# Designing a minibinder against an Aspergillus CENP-V/GFA domain-containing protein

Target: MSDEKSYTASCHCGNVKLSFSKSPPIEEGDVVSCNCSICHINGYMLTFVPTSKVTFEMDKDAVSGYRFASRNYPHYFCRTCGTSMYAQADLPGKEDQPTGINVRAIQGIDIKSLKVREYDGKNLL

Starting binder: GHDDDDEEVEELEKLVRKLLRKLRRLLKKLKGSKKNPKQYRRIKRAYAAAKAILKAVKKERNEDDIEQILFKYFQFLDMVQYIYDLVMDELARQ

This is the structural model for those sequences.
């Protein structure tokens, strides 16, 4: 009921910004960490929100999308400063696909206090 | 809502089980022929990954944060399917 929290994420240069609310707050749940190469190399720690509930506060050409393998899960980064910002599923016919937001880009969040759930994707990616 | 999450878990489990049957059949074919040891190893790893997805989904299906967890499992399953299709295409060209 009243345990919703609002967040803003931004790249280093400020050109890519987004905001969203999450209930329960990120700090009260787990964030996702994956040992797959894309997550390892870019330092992704992910929280997920339905894409319809994310407000993207930049022009769409401020980000660039990296598509690998099946090309169905683009990972977006700031075109200017390279900050890894979010990942999305791009699947035809699927509704309510979430956006995975890199919590390292969230302003004011205490990364060291977050509970991390590890996922093993090393052998696939 | 709540019903949507249960339906997504059931969908994921159904897809994983379907893919496990395909992978098991392909493993038998590749092991018996012995002509494609590299592809056999790739499919063996993909099979192990699919089994791990199924086990994890069954264990975690009632988590409060299941929607954010399901993104990773669907992504992993999508990669398993991609590997299966890639090997099938390569074998078809032989």
């Amino acid at each position: 009921m009243s345990d919703e929290k609002s967040y803003t994420a931004s790249c280093h240069c400020g050109n890519v910004k987004l905001s969203f609310s999450k209930s329960p707050p990120i700090e009260e749940g787990d964030v996702v960490s994956c040992n797959c190469s894309i997550c390892h190399i870019n330092g992704y720690m992910l929280t997920f929100v339905p894409t319809s509930k994310v407000t993207f506060e930049m022009d769409k050409d401020a980000v660039s999308g990296y598509r690998f393998a099946s090309r169905n899960y683009p990972h977006y980064f700031c075109r200017t400063c390279g900050t890894s910002m979010y990942a999305q599923a791009d699947l035809p016919g699927k509704e309510d696909q979430p956006t995975g937001i890199n919590v390292r880009a969230i302003q004011g969040i205490d990364i060291k206090s977050l509970k991390v759930r590890e996922y093993d994707g090393k052998n696939l990616l | 809502g709540h019903d949507d999450d249960d339906e997504e878990v059931e969908e994921l489990e159904k897809l994983v089980r379907k893919l496990l049957r395909k992978l098991r059949r392909l493993l038998k074919k590749l092991k018996g022929s012995k002509k494609n040891p590299k592809q056999y190893r790739r499919i063996k790893r993909a099979y192990a990954a699919a089994k791990a997805i199924l086990k994890a989904v069954k264990k975690e299906r009632n988590e409060d944060d299941i929607e954010q967890i399901l993104f990773k499992y669907f992504q992993f399953l999508d990669m398993v399917q991609y590997i299966y299709d890639l090997v099938m295409d390569e074998l078809a060209r032989q």

All structures and binding effects here are computed, not measured.

## Trial 1

Q: If the binder's glutamate 67 to alanine and phenylalanine 74 to glycine substitutions are made, does predicted binding suffer?

A: No, it improves, and this variant becomes the incumbent. In helix 3, Ala67 grazes the target's Phe48 and Pro98, where glutamate made no steady contact. Gly74 trades glancing contacts for a backbone hydrogen bond to target Tyr73. Smaller side chains may let the helix settle: binder Asp65 and Gln68 gain bonds to target Lys22 and Tyr119 respectively, although contacts with target Arg117 are lost.

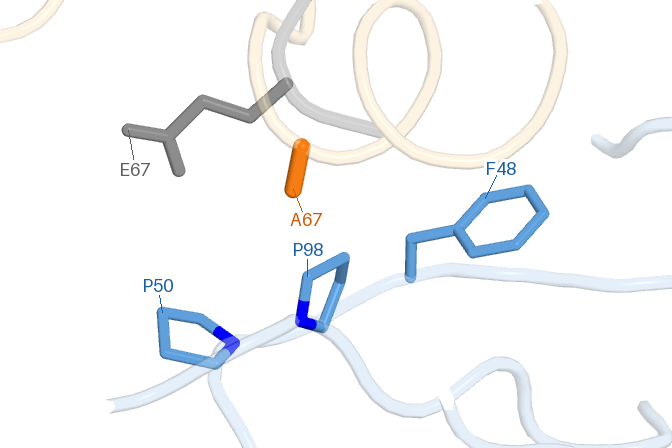
Glutamate 67 to alanine near Phe48 and Pro98, with the old side chain gray, the new orange and target residues blue. In every panel, a dashed line is a polar contact in that particular model; the discussion ignores those that don't recur across predictions.

## Trial 2

Q: With glycine 74 and aspartate 78 both changed to histidine, is the binder expected to hold on as well as the incumbent?

A: No, far less well, and no reliable pose emerges. Binder Asp78 hydrogen-bonds to the target's Ser70 and Asn72; histidine may be too bulky to do so. Neither substitution is kept.

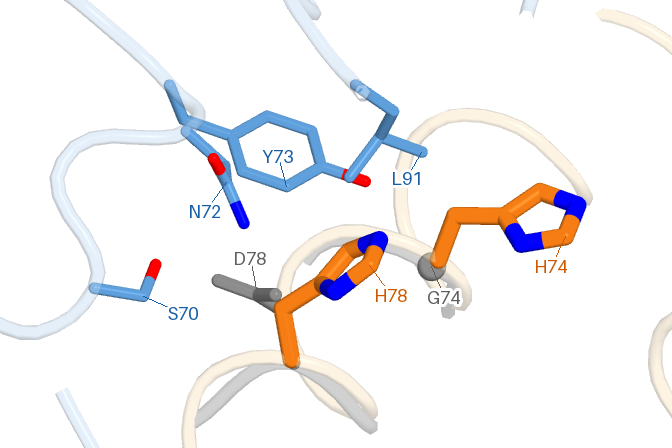
Histidines 74 and 78 overlaid on the incumbent's pose, near target Ser70, Asn72 and Tyr73.

## Trial 3

Q: Is the variant with aspartate 5 to tyrosine and glutamine 68 to glutamate a stronger predicted binder?

A: Yes, and it becomes the incumbent. Binder Glu68 keeps glutamine's packing on target Val32, Phe48 and Tyr119 and its hydrogen bond to Tyr119, while its charge adds a salt bridge to Arg117. That bridge plausibly helps, since position 5 makes no steady contact before or after, but neither substitution is tested alone.

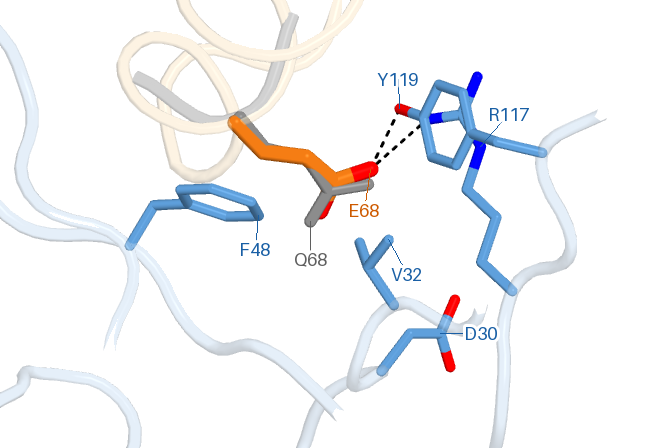
Glutamine 68 to glutamate among target Val32, Phe48, Arg117 and Tyr119.

## Trial 4

Q: Would glutamate 11 to isoleucine, glutamate 68 to proline and glutamine 75 to leucine hurt modelled binding?

A: Yes, severely, leaving no trustworthy pose, so the incumbent stays. Proline cannot form binder Glu68's bonds to target Arg117 and Tyr119, and it may distort helix 3. The other substitutions remove polar side chains near target Lys94 and Tyr73, and could also contribute.

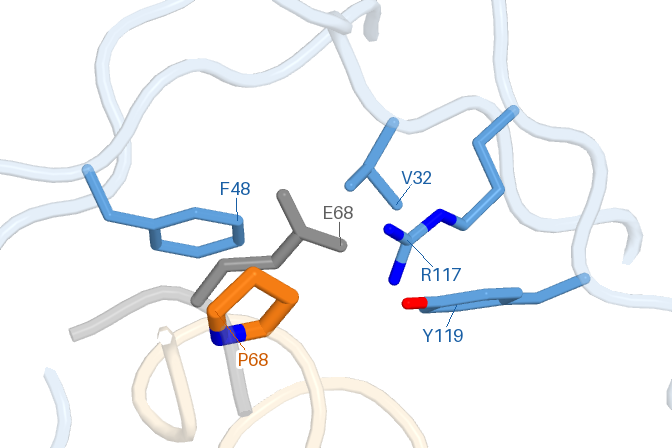
Glutamate 68 to proline near target Phe48, Arg117 and Tyr119.

## Trial 5

Q: After tyrosine 73 to histidine and aspartate 78 to tyrosine, is the binder predicted to grip as well as before?

A: No, far less well, and both are dropped. Binder His73 adds a hydrogen bond to target Tyr119, but Tyr78 abandons the target's Ser70 and Asn72 for Leu91. The pose shifts and binder Glu68 loses Tyr119, suggesting that the new contacts cannot replace the old anchors.

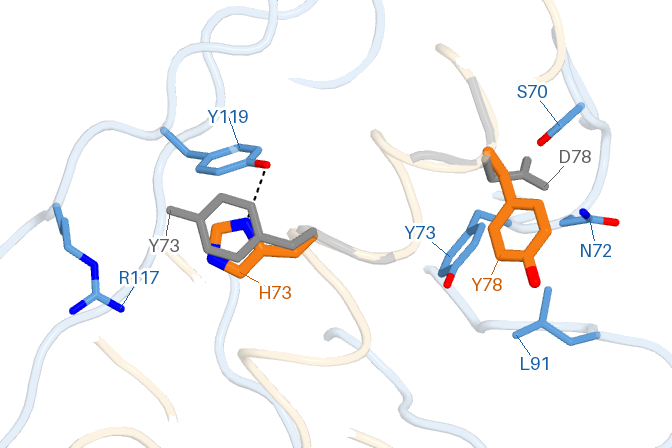
Binder His73 and Tyr78 with target Ser70, Asn72, Leu91 and Tyr119.

## Trial 6

Q: Do aspartate 64 to valine, phenylalanine 71 to tyrosine and lysine 72 to methionine make a stronger predicted binder?

A: Yes, and all three enter the incumbent. The binder's loop residue Val64 packs on target Arg117, where aspartate had no steady contact. Tyr71 keeps most of phenylalanine's partners, including target Phe48, Tyr73 and Pro98. Met72 meets the same Val32, Cys34, Phe48 and Tyr119 as lysine, and an uncharged chain probably suits that hydrophobic patch better. The individual contributions are unresolved.

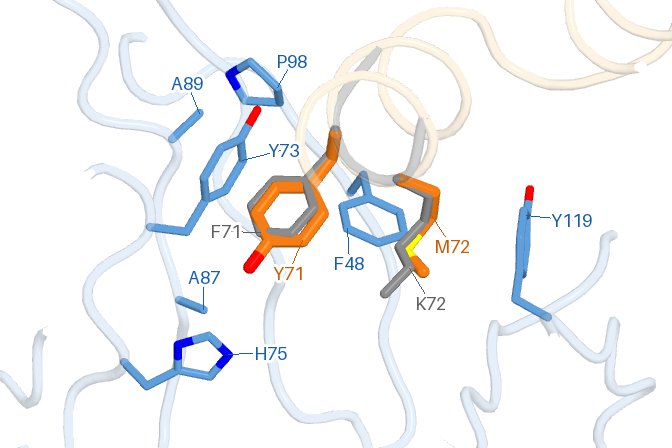
Phenylalanine 71 to tyrosine and lysine 72 to methionine beside target Phe48, Tyr73, Pro98 and Tyr119.

## Trial 7

Q: With alanine 49 to glycine and glutamine 75 to arginine, would computed binding suffer?

A: No, it holds steady, and the incumbent remains. Gly49 in helix 2 only brushes target Leu124, on which alanine packs. Arg75 preserves glutamine's packing and backbone hydrogen bond with target Tyr73. Binder Glu11 loses its salt bridge to target Lys94 without evident cost.

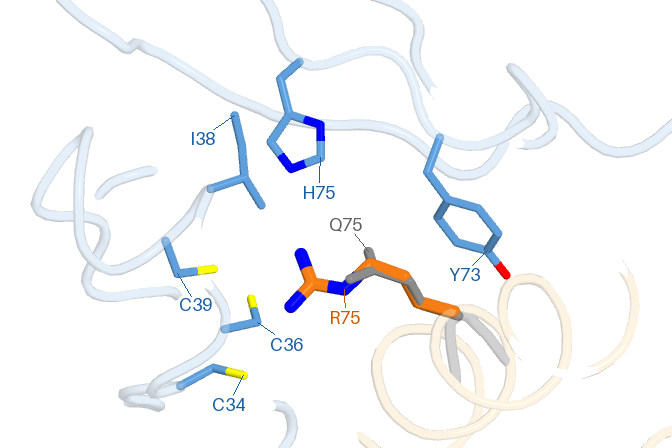
Glutamine 75 to arginine near target Tyr73 and His75.

## Trial 8

Q: Is a variant with glutamate 11 to asparagine, glutamate 68 to aspartate and tyrosine 71 to arginine expected to hold on as well?

A: No, it fares far worse, finds no convincing pose and is discarded. Binder Arg71 would put charge into the largely hydrophobic site around target Phe48 and Pro98. Asp68 may be too short to reach target Arg117 and Tyr119, and Asn11 cannot form a salt bridge with Lys94.

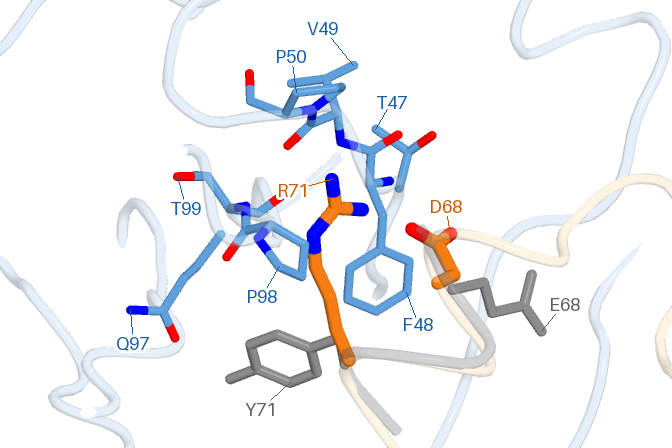
Arg71 and Asp68 overlaid on the incumbent's pose, near target Phe48, Pro50 and Pro98.

## Trial 9

Q: Do tyrosine 5 to histidine and alanine 49 to glutamate strengthen predicted binding?

A: No, it is about the same, and neither is kept. In the current incumbent, binder Tyr5 packs on target Pro50 and hydrogen-bonds to the Asp96 backbone; histidine does neither. Glu49 retains target Leu124 and adds a hydrogen bond to Asn123. The changes may cancel, or both may matter little.

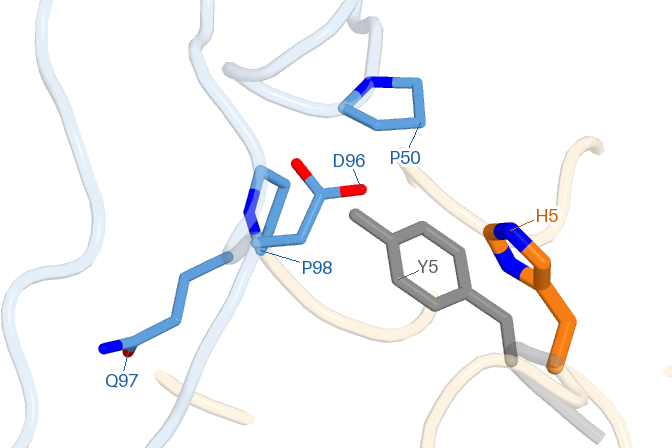
Tyrosine 5 to histidine near target Pro50 and Asp96.

## Trial 10

Q: If phenylalanine 76 goes to glutamate and aspartate 78 to leucine, does modelled binding suffer?

A: Yes, greatly; no dependable pose remains, and the incumbent stands. Binder Phe76 rests on target Cys34, Tyr119, Gly121 and Leu124, a surface probably unfriendly to charge. Leucine's side chain cannot make Asp78's hydrogen bonds. Either change could be responsible.

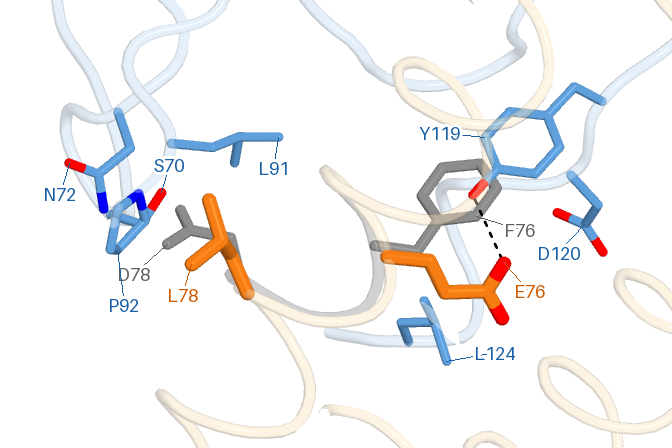
Binder Glu76 and Leu78 with target Ser70, Asn72, Tyr119 and Leu124.

## Trial 11

Q: With alanine 52 to lysine and glutamine 75 to arginine, is the predicted hold as good as the incumbent's?

A: Yes, about as good, so nothing is adopted. Binder position 52 has no steady contact either way. Arg75 again preserves the contacts with target Tyr73, and the bridge to target Lys94 from binder Glu11 again disappears.

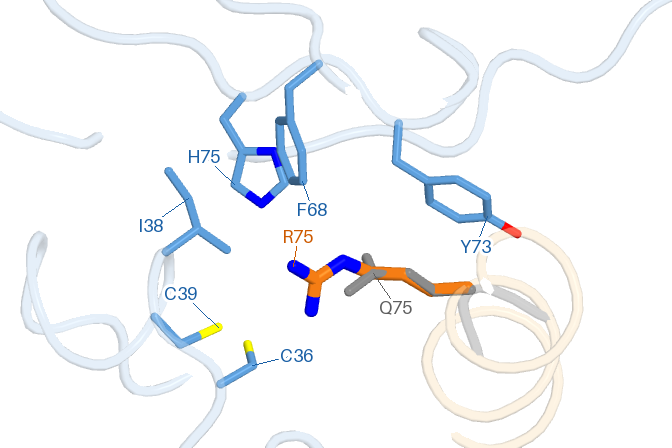
Glutamine 75 to arginine near target Phe68, Tyr73 and His75.

## Trial 12

Q: Does changing lysines 18 and 59 to arginine give a stronger computed binder?

A: No, it binds about as well in the model, and the lysines stay. Both positions, in binder helices 1 and 2, keep their charge and lack steady target contacts.

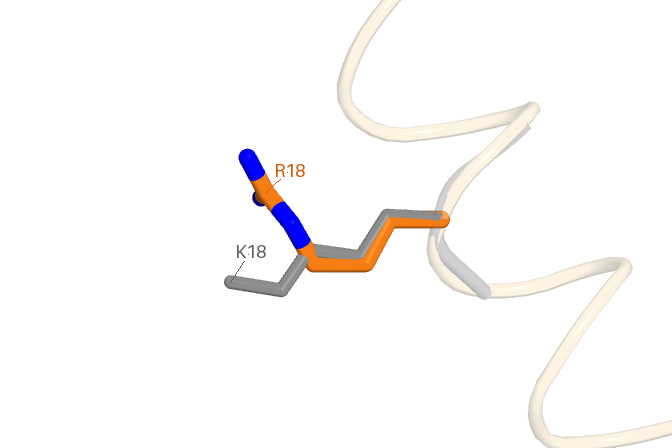
Lysine 18 to arginine, with no target residue close enough to draw.

## Trial 13

Q: Would aspartate 65 to proline, tyrosine 71 to leucine and tyrosine 73 to tryptophan harm predicted binding?

A: Yes, it weakens, and the incumbent remains. Binder Pro65 forfeits the salt bridge to target Lys22. Leu71 keeps target Phe48 and Pro98 and gains Thr99, but loses Tyr73 and Ala87, suggesting that a ring fills this site better. Trp73 still packs on target Tyr119.

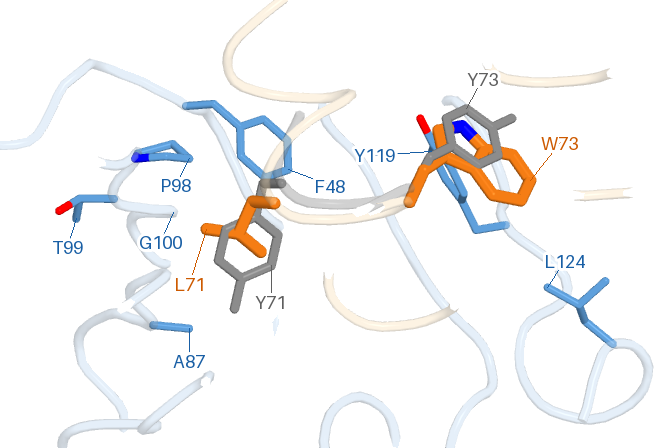
Binder Leu71 and Trp73 with target Phe48, Ala87, Pro98 and Tyr119.

## Trial 14

Q: With glutamate 63 to asparagine, glutamine 75 to arginine and aspartate 85 to asparagine, is the binder expected to hold on as well?

A: Yes, about equally, and none is kept. Binder positions 63 and 85 make no steady contact before or after. Arg75 keeps its place on target Tyr73, while binder Glu11 again releases target Lys94.

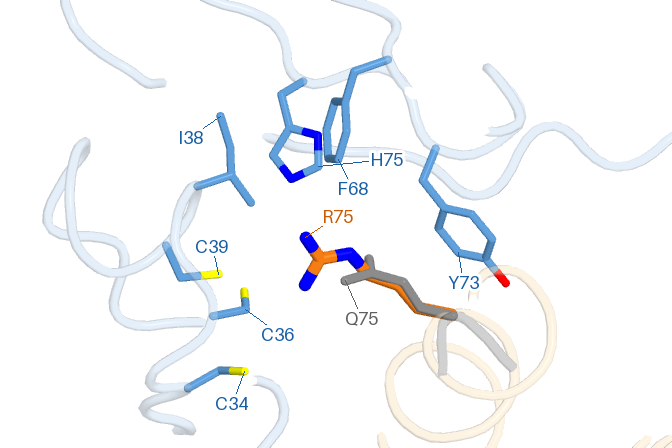
Glutamine 75 to arginine beside target Cys34, Phe68 and Tyr73.

## Trial 15

Q: Is the variant with aspartate 78 to glutamate and tyrosine 82 to phenylalanine a stronger predicted binder?

A: No, it is far weaker and is set aside. Binder Glu78 keeps a hydrogen bond to target Asn72 but loses Ser70. Phe82 loses tyrosine's packing on target Ala69 and Ser70, and binder Met79 also leaves Ala69. This target loop seems to need a precise fit, even when substitutions look conservative.

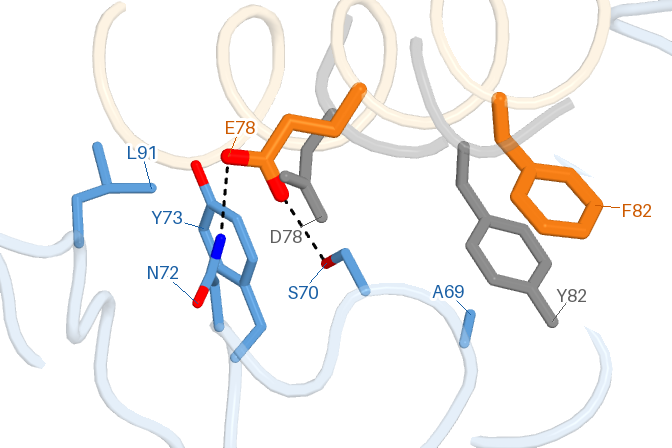
Binder Glu78 and Phe82 near target Ala69, Ser70 and Asn72.

## Trial 16

Q: Would isoleucine 53 to valine, glutamine 75 to arginine and isoleucine 83 to phenylalanine reduce modelled binding?

A: No, it holds steady, leaving the incumbent in place. Binder position 53 still lacks steady contact, Arg75 adds packing on target Phe68 and Leu125, and Phe83 rests on Leu124, which isoleucine only grazes. The contacts do not explain why this brings no gain.

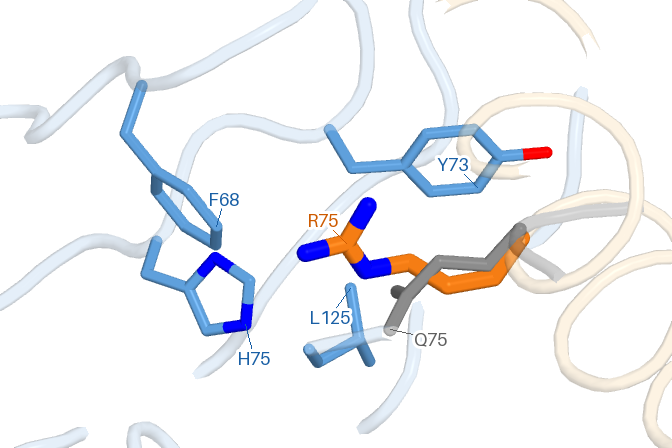
Glutamine 75 to arginine among target Phe68, Tyr73 and Leu125.

## What the predictions favor

The best design comes from trial 6 and carries the substitutions of trials 1, 3 and 6. It is predicted to bind far better than the start, with a confidently modelled interface.

Final binder: GHDDYDEEVEELEKLVRKLLRKLRRLLKKLKGSKKNPKQYRRIKRAYAAAKAILKAVKKERNEVDIAEILYMYGQFLDMVQYIYDLVMDELARQ

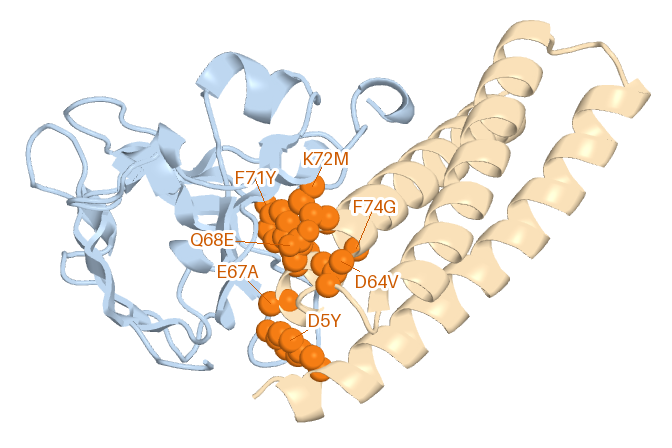
The final complex, with the target pale blue, the binder pale orange and side chains differing from the start as orange spheres.

The binder's helix 3 carries the interface. The predictions favor an aromatic ring at 71 against target Phe48 and Pro98, methionine at 72 near Val32 and Cys34, and phenylalanine at 76 against Tyr119 and Leu124. Small residues at 67 and 74 accompany this packing, as does valine at 64.

They also favor binder Glu68 facing target Arg117 and Tyr119, Asp65 facing Lys22, and Asp78 and Tyr82 along the target loop from Ala69 to Asn72. Binder position 75 accepts glutamine or arginine, and 49 tolerates glycine or glutamate.

Avoid charge at binder positions 71 and 76, proline or aspartate at 68, and replacing Asp78: every such variant fares far worse in the model, although each also carries other substitutions.